The target is an HTH HARE-type domain-containing protein from Bacteroidota.

Target sequence: MKLNIPEKYADLYLKALSERKRMLQDKIAEFQREIEDIENHMSALTSIPIFHDNLPTSKSKYQNNSYQEEWPWSRKITYYQELNKQIMTSAEVVDFILSKEPDLDKNKVRSSISAALSNKHRSGDYIKFVDPVTNTAYYGPPEWFINKEQPHLTYVPNDLKKRLVGR

Starting minibinder sequence: FGFDEFARGFKPALRDSAELMPRFTRQTSAELDRIEREYNAARARGDSAGAYELFGKALDLFINFMPALIEAHQ

Co-folded model of the target and the binder:
Amino acid sequence: MKLNIPEKYADLYLKALSERKRMLQDKIAEFQREIEDIENHMSALTSIPIFHDNLPTSKSKYQNNSYQEEWPWSRKITYYQELNKQIMTSAEVVDFILSKEPDLDKNKVRSSISAALSNKHRSGDYIKFVDPVTNTAYYGPPEWFINKEQPHLTYVPNDLKKRLVGR
Amino acid sequence: FGFDEFARGFKPALRDSAELMPRFTRQTSAELDRIEREYNAARARGDSAGAYELFGKALDLFINFMPALIEAHQ
Repeated sequence: MKLNIPEKYADLYLKALSERKRMLQDKIAEFQREIEDIENHMSALTSIPIFHDNLPTSKSKYQNNSYQEEWPWSRKITYYQELNKQIMTSAEVVDFILSKEPDLDKNKVRSSISAALSNKHRSGDYIKFVDPVTNTAYYGPPEWFINKEQPHLTYVPNDLKKRLVGR
Repeated sequence: FGFDEFARGFKPALRDSAELMPRFTRQTSAELDRIEREYNAARARGDSAGAYELFGKALDLFINFMPALIEAHQ
């Protein structure tokens, strides 16, 4: 990384990064304690015979990292979200799904994805950000946004990022 | 090192950036003002945990802003 910032901001930037790192390290430690508690409860339960029976296995669900054609539209969108890790347009999600399922009706996929994205937005699961230049809607989870009008630049495609910063 | 000291340093950086990145700076400045109002309210009611979370949000805002400022100086 090239640092061409004025010297007067360098100290503040280092302090801000350091303080935020410390806050995040504290949260990681908290989550690790929670995971250890869950593991202790799981360990206590694995000696009980009921876990040897054929209940629907959560492990199979958690370990399935490949695209599944039988998923509801909402799950297909979430899969693309985690694969791409950037705010996404309806067209990008549609193109992805058609690349996996080329036999689907393009118009049905478009309408289904548009409805599913609209539902996620209305439920609060997604924020909808409209590029004021192109009027293109971008969607992503609230964690990817500073507020409803400002995404974290880490989750912004490069072409959109240039428009958001340079304006 | 605390919110007030941090904000006093952040505000000049925003003022210095207004011509380079007018819209991005305006959006960032508006969000800092909102966070500062909420932080002051949390402090006034004794909500130390809320104030701490708001400080974290202000730090995230600055960390999001600085790489753009660095790039704009190139």

All structures and binding changes described here are computed predictions, not measurements.

Candidate 1 is M66N. In the starting binder, Met66 on helix 3 rests against the target's Tyr13. Is this mutation likely to hurt the interaction?

Prediction: Yes, it likely hurts it. Asn66 still reaches Tyr13, but the binder's Ile70 loses touch with that ring, and new contacts from binder residues Tyr52 and Ile63 do not make up the difference. A short polar amide probably covers an aromatic surface less well than a longer, nonpolar side chain. The starting design stays.

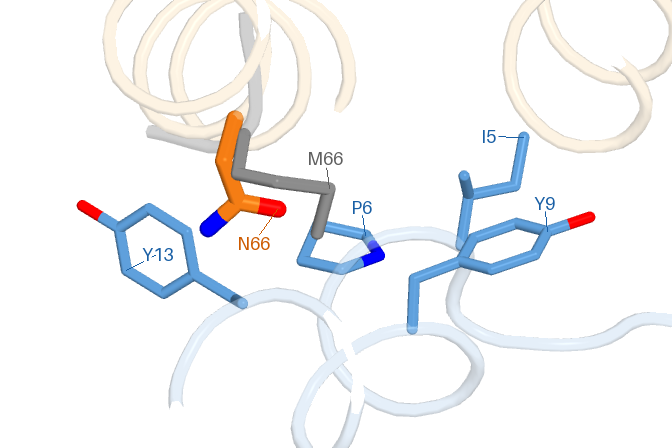
M66N with target residues Ile5, Pro6, Tyr9 and Tyr13, showing the old side chain in gray, the new one in orange and the target's residues in blue. Here and below, any dashes link polar atoms that lie close in one sampled model; only those that persist from model to model count as bonds in the text.

Candidate 2 is F1I/F10M/Y52F. The binder's Phe1, in a loop, lies against the target's Leu12, Lys15 and Glu19. Phe10 on helix 1 grazes target Leu12, and Tyr52 on helix 3 meets target Met23. Are these mutations expected to damage the interface?

Prediction: No, binding likely holds. Ile1 keeps only Lys15, while Met10 and Phe52 touch what their predecessors did. The binder's Phe6 now meets target Leu12, which may offset the loss at position 1. The mutations are not kept.

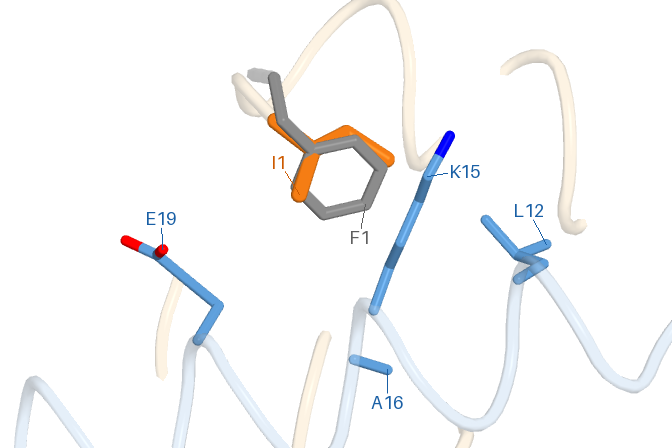
F1I with target residues Leu12, Lys15, Ala16 and Glu19.

Candidate 3 is R23E. Arg23, on the binder's helix 2, lies against the target's Arg167. Does predicted binding survive the charge reversal intact?

Prediction: Yes, and it improves in the model. The backbone of Glu23 forms a hydrogen bond with the backbone of Arg167. Removing a positive charge from beside the target's arginine probably lets the chains approach more comfortably. R23E is carried forward.

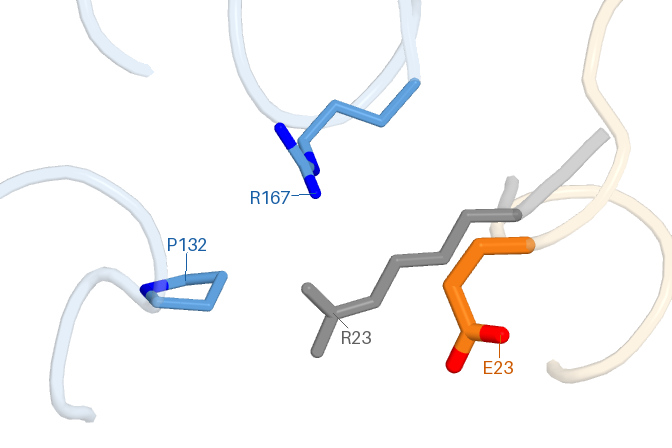
R23E with target residues Pro132 and Arg167.

Candidate 4 is L59R. Leu59, on the binder's helix 3, nestles among Ala16, Glu19, Arg20 and Met23 on a target helix. Would this variant be expected to bind less well than the best design so far?

Prediction: Yes, it is predicted to bind far less well. Arg59 forms a salt bridge with Glu19 but gives up the rest of the patch, and the binder's Tyr52 loses target Met23. The site seems to need a nonpolar side chain, and a positive charge near target Arg20 may add to the cost. Leu59 stays.

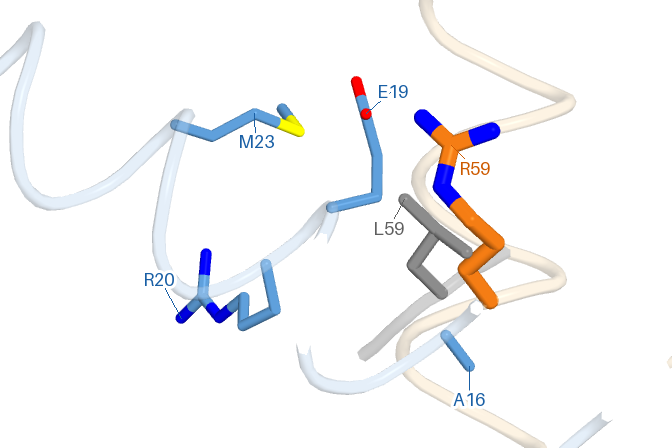
L59R with target residues Ala16, Glu19, Arg20 and Met23.

Candidate 5 is H73S. His73, near the end of the binder's helix 3, touches the target's Ile5 and Pro6. Is the mutation likely to hurt the interaction?

Prediction: No, the interaction is predicted to stay about the same. Ser73 only brushes target Asn4 and Pro6, while the binder's Glu23 gains a salt bridge with target Arg167. The histidine's packing appears dispensable. This candidate is not adopted.

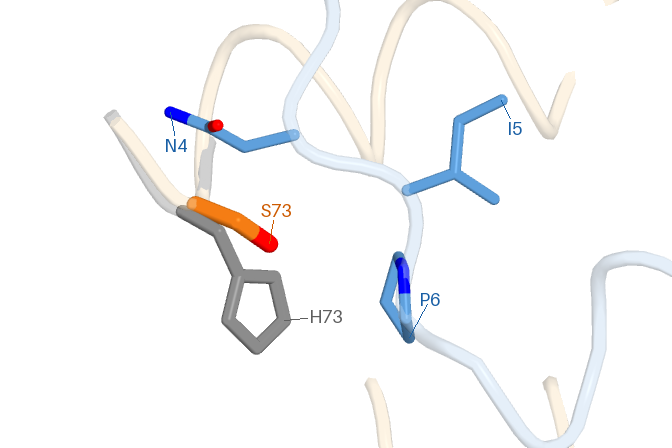
H73S with target residues Asn4, Ile5 and Pro6.

Candidate 6 is E71F. Glu71, on the binder's helix 3, makes only glancing contact with the target's Lys161. Is a phenylalanine here expected to damage the interface?

Prediction: No, predicted binding holds. Phe71 settles against target Lys162 and Val165, yet the added packing brings no clear benefit, and the contacts do not show why. Glu71 stays.

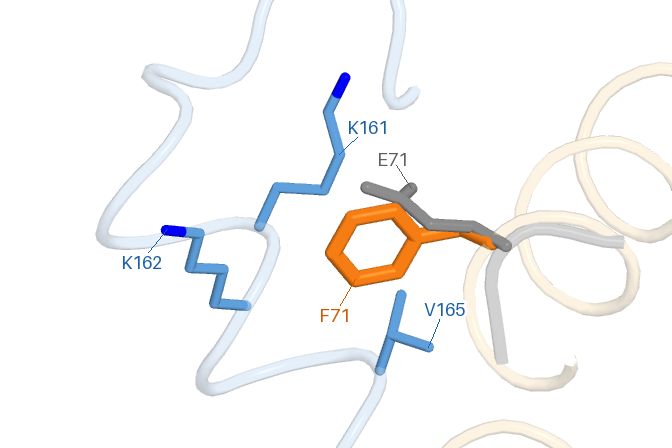
E71F with target residues Lys161, Lys162 and Val165.

Candidate 7 is A68V. Ala68, on the binder's helix 3, sits against the target's Val165. Does modelled binding survive this mutation intact?

Prediction: No, it is predicted to weaken sharply. Val68 touches target Leu153 as well as Val165, but the binder's Met21 loses Val165, its Phe24 loses Leu153, and its Glu31 loses a hydrogen bond to target Asn147. The bulkier, branched side chain probably acts as a wedge that displaces its neighbors. Ala68 stays.

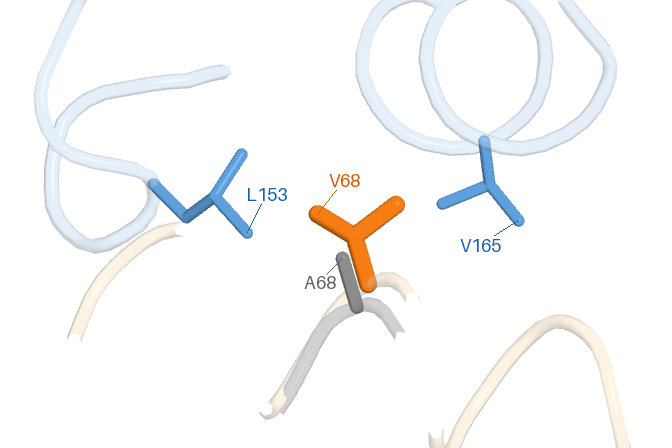
A68V with target residues Leu153 and Val165.

Candidate 8 is P12N. Pro12, on the binder's helix 1, hydrogen-bonds through its backbone to the target's Tyr9. Would this variant be expected to bind less well than the best design so far?

Prediction: No, it is predicted to bind about as well. Asn12 keeps the bond and leans on Tyr9, as does the binder's Asp16, while the backbone of binder Ala13 also bonds to it. A backbone bond needs no particular side chain, which may explain the tolerance. Pro12 stays.

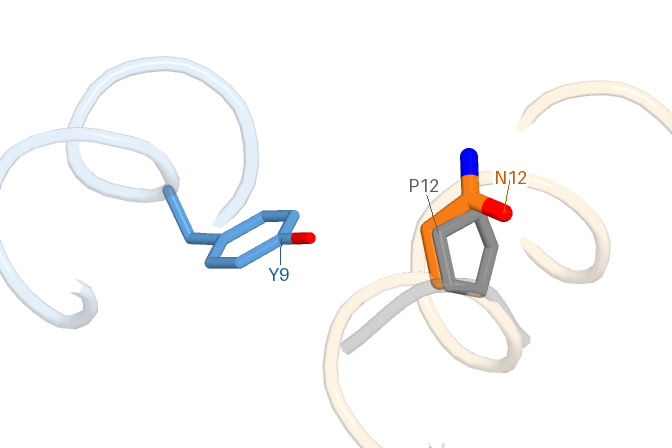
P12N with target residue Tyr9.

Candidate 9 is T28Y/D60Y/M66F. The binder's Thr28, on helix 2, hydrogen-bonds to the target's Gln150. On helix 3, Asp60 forms a salt bridge with target Arg20, and Met66 touches target Tyr13. Are these mutations likely to hurt the interaction?

Prediction: No, the modelled interaction stays about the same. Tyr28 meets target Ile146 and bonds to His152. Tyr60 bonds to target Tyr155 and the backbone of Glu143, and Phe66 spreads over target Pro6, Tyr9, Ala10 and Tyr13. However, the Arg20 salt bridge disappears, and the binder's Glu31 and Leu61 both lose Ile146. Gains and losses may cancel, though no mutation can be judged separately. None is kept.

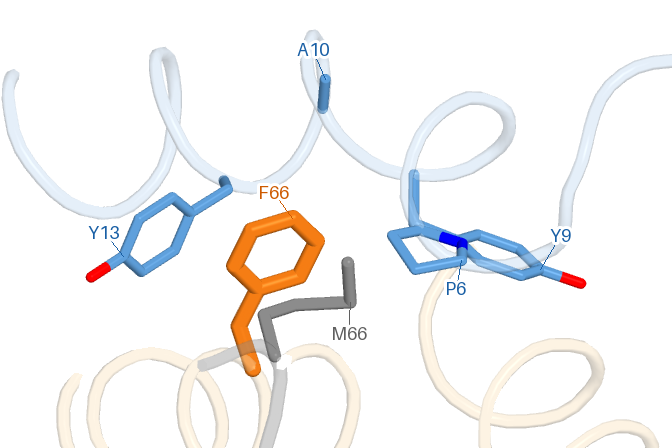
M66F with target residues Pro6, Tyr9, Ala10 and Tyr13.

Candidate 10 is T28S/Y52E/H73S. The binder's Thr28 bonds to target Gln150, its Tyr52 rests on target Met23, and its His73 touches target Ile5 and Pro6. Is this combination expected to damage the interface?

Prediction: No, it is predicted to benefit binding. Ser28 keeps the Gln150 bond, and Ser73 touches Pro6. Glu52 trades Met23 for a salt bridge with target Arg22, despite lying near the like-charged target Glu19. The binder's Phe24 also gains contact with Gln150. H73S alone makes little difference, so the new salt bridge or the smaller residue at 28 may be responsible, but neither is isolated. All three mutations are carried forward with R23E.

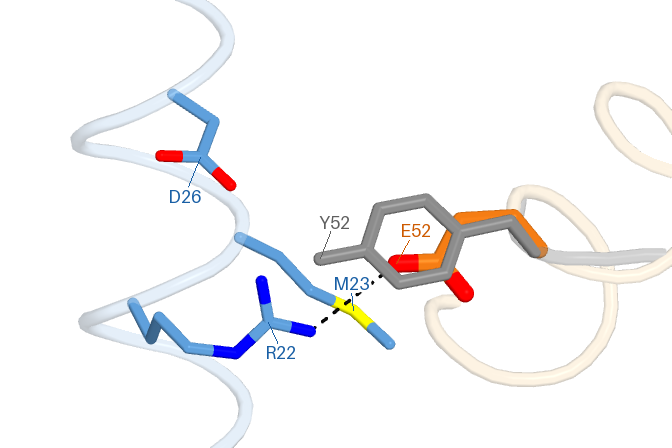
Y52E with target residues Arg22, Met23 and Asp26.

Candidate 11 is P12F/E23K/L59F. The binder's Pro12 contacts target Tyr9, its Glu23 holds target Arg167, and its Leu59 fills the patch formed by target Ala16, Glu19, Arg20 and Met23. Does predicted binding survive these mutations intact?

Prediction: No, it weakens greatly in the model. Phe12 and Phe59 keep the same partners, but Lys23 leaves Arg167 and merely skims target Pro132. The salt bridge from binder Glu52 to target Arg22 also breaks. Repulsion between Lys23 and Arg167 would fit the R23E result, although either new ring could share the blame. The set is dropped.

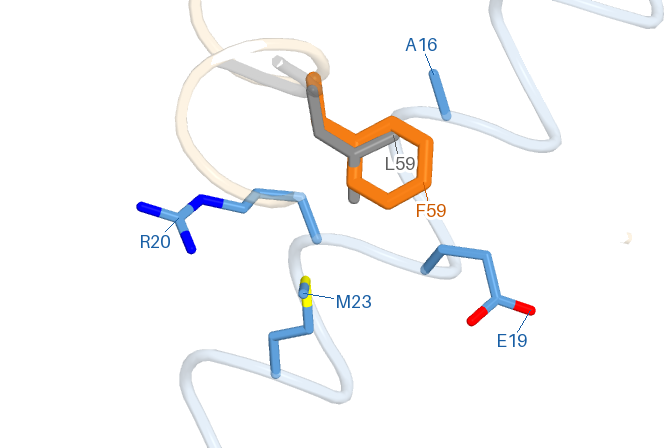
L59F with target residues Ala16, Glu19, Arg20 and Met23.

Candidate 12 is P67E. Pro67 sits within the binder's helix 3 and touches the target's Tyr13. Would this variant be expected to bind less well than the best design so far?

Prediction: No, it is predicted to bind better. Glu67 lies against target Leu153 and forms a salt bridge with target Lys161, while the binder's Ile63 picks up Tyr13. The charge pairing probably helps. So may removing proline, which lacks the backbone NH needed for regular helical hydrogen bonding. P67E is carried forward.

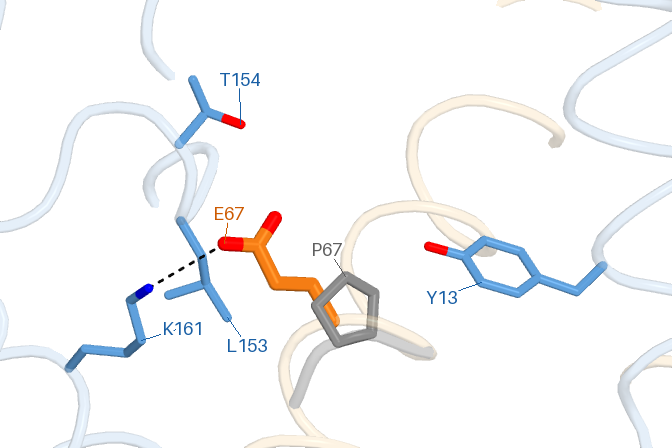
P67E with target residues Tyr13, Leu153, Thr154 and Lys161.

Candidate 13 is F24H. Phe24, on the binder's helix 2, presses against the target's Gln150, Leu153 and Val165. Is the mutation likely to hurt the interaction?

Prediction: Yes, it is expected to hurt. His24 makes only faint contact with target Gln150, Leu153 and Leu164. The binder's Asn64 also loses its hydrogen bonds to target Gln150 and the Pro151 backbone. A smaller, more polar ring probably fills this largely hydrophobic site poorly. Phe24 stays.

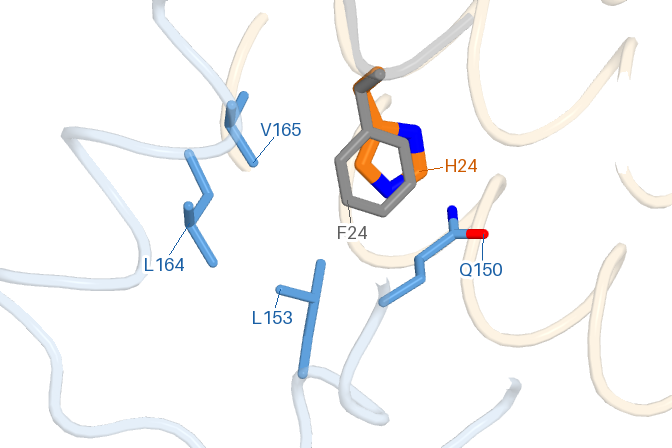
F24H with target residues Gln150, Leu153, Leu164 and Val165.

Candidate 14 is F6D/Q27K/E31F. The binder's Phe6, on helix 1, grazes target Leu12 and Ala16. On helix 2, Gln27 brushes target Glu149 and Gln150, while Glu31 lies against target Ile146 and hydrogen-bonds to Asn147. Are these mutations expected to damage the interface?

Prediction: Yes, predicted binding suffers badly. The binder cannot be placed reliably on the target, so there are no trustworthy contacts to explain the result. A charge in nonpolar surroundings at position 6, or the loss of hydrogen bonding at 31, could contribute, but both are conjecture. The set is dropped.

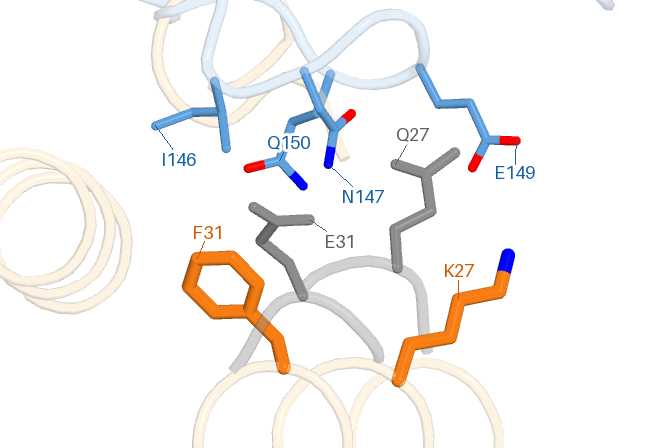
E31F and Q27K, superimposed on the earlier design's pose, with target residues Ile146, Asn147, Glu149 and Gln150.

Candidate 15 is A68V, now in a binder that also carries T28S/Y52E/P67E/H73S. Here Ala68 only lightly touches the target's Leu153 and Val165. Does modelled binding survive the mutation intact?

Prediction: No, it is again predicted to weaken sharply. Val68 packs against both residues, but the binder's Phe24 loses target Gln150 and Leu153, and its Glu31 loses target Ile146. Phe24 gives up Leu153 in both backgrounds, which supports the idea that valine crowds this part of the interface. Ala68 stays.

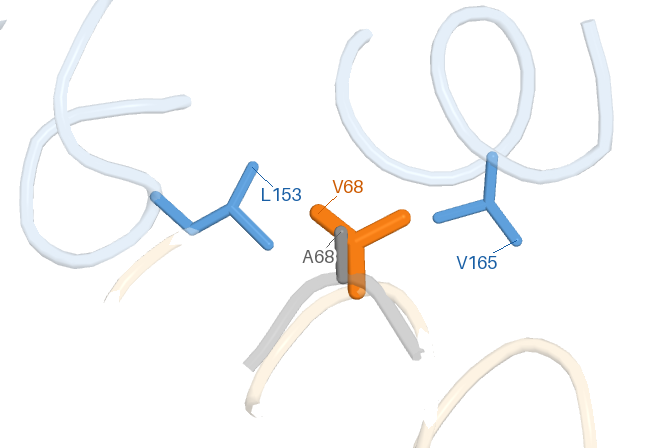
A68V with target residues Leu153 and Val165.

Candidate 16 is F55M/L59D/L69M, all on the binder's helix 3. Phe55 covers target Glu19 and Met23, Leu59 shares those partners and adds target Ala16 and Arg20, and Leu69 touches target Pro6. Would this variant be expected to bind less well than the best design so far?

Prediction: Yes, it is predicted to bind far less well. Met55 finds no stable partner, Asp59 retains only Ala16 and Glu19, and Met69 shifts to target Tyr9. The binder's Pro12 also loses its backbone bond to Tyr9. Stripping nonpolar cover from Met23 and placing an acid beside Glu19 are plausible causes, though the mutations cannot be separated. None is kept.

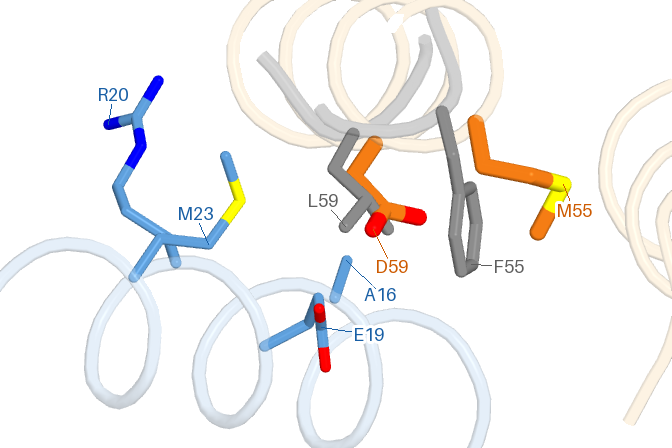
L59D and F55M with target residues Ala16, Glu19, Arg20 and Met23.

The best design overall is candidate 12, which carries R23E/T28S/Y52E/P67E/H73S. It is predicted to bind far better than the starting design, and its interface is modelled with confidence.

Final sequence: FGFDEFARGFKPALRDSAELMPEFTRQSSAELDRIEREYNAARARGDSAGAEELFGKALDLFINFMEALIEASQ

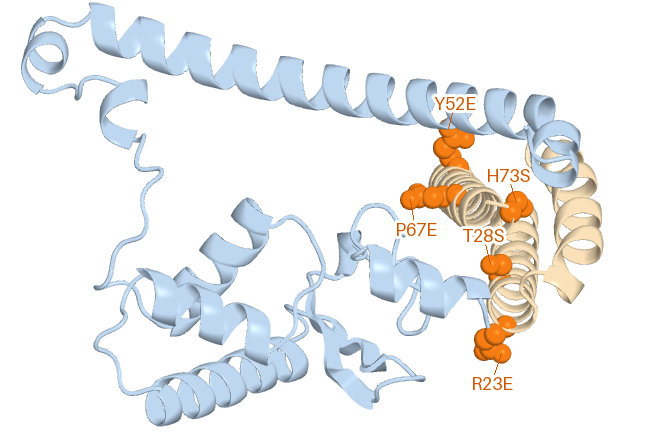
The whole final complex, with the target in pale blue, the binder in pale orange and the side chains that differ from the start as orange spheres.

Against this target, the predictions favor a nonpolar face on the binder's helix 3, where Phe55, Leu59, Phe62, Ile63 and Met66 cover the target helix from Tyr9 to Met23. Beside the target's Leu153 and Val165, they favor a hydrophobic ring at binder position 24 and a small alanine at 68.

Around these patches, the predictions favor acidic side chains near the target's basic ones: Glu23 by Arg167, Glu67 by Lys161 and, less certainly, Glu52 by Arg22. The binder's Ser28, Glu31 and Asn64 supply hydrogen bonds to the target loop between Asn147 and Leu153. Binder positions 12, 71 and 73 tolerate the single mutations tried there.

The changes to avoid in the binder are a charge at 59, a small polar residue at 66, histidine at 24, valine at 68 and a positive charge at 23. An added contact seems to be worth little if it pushes neighboring side chains off the target.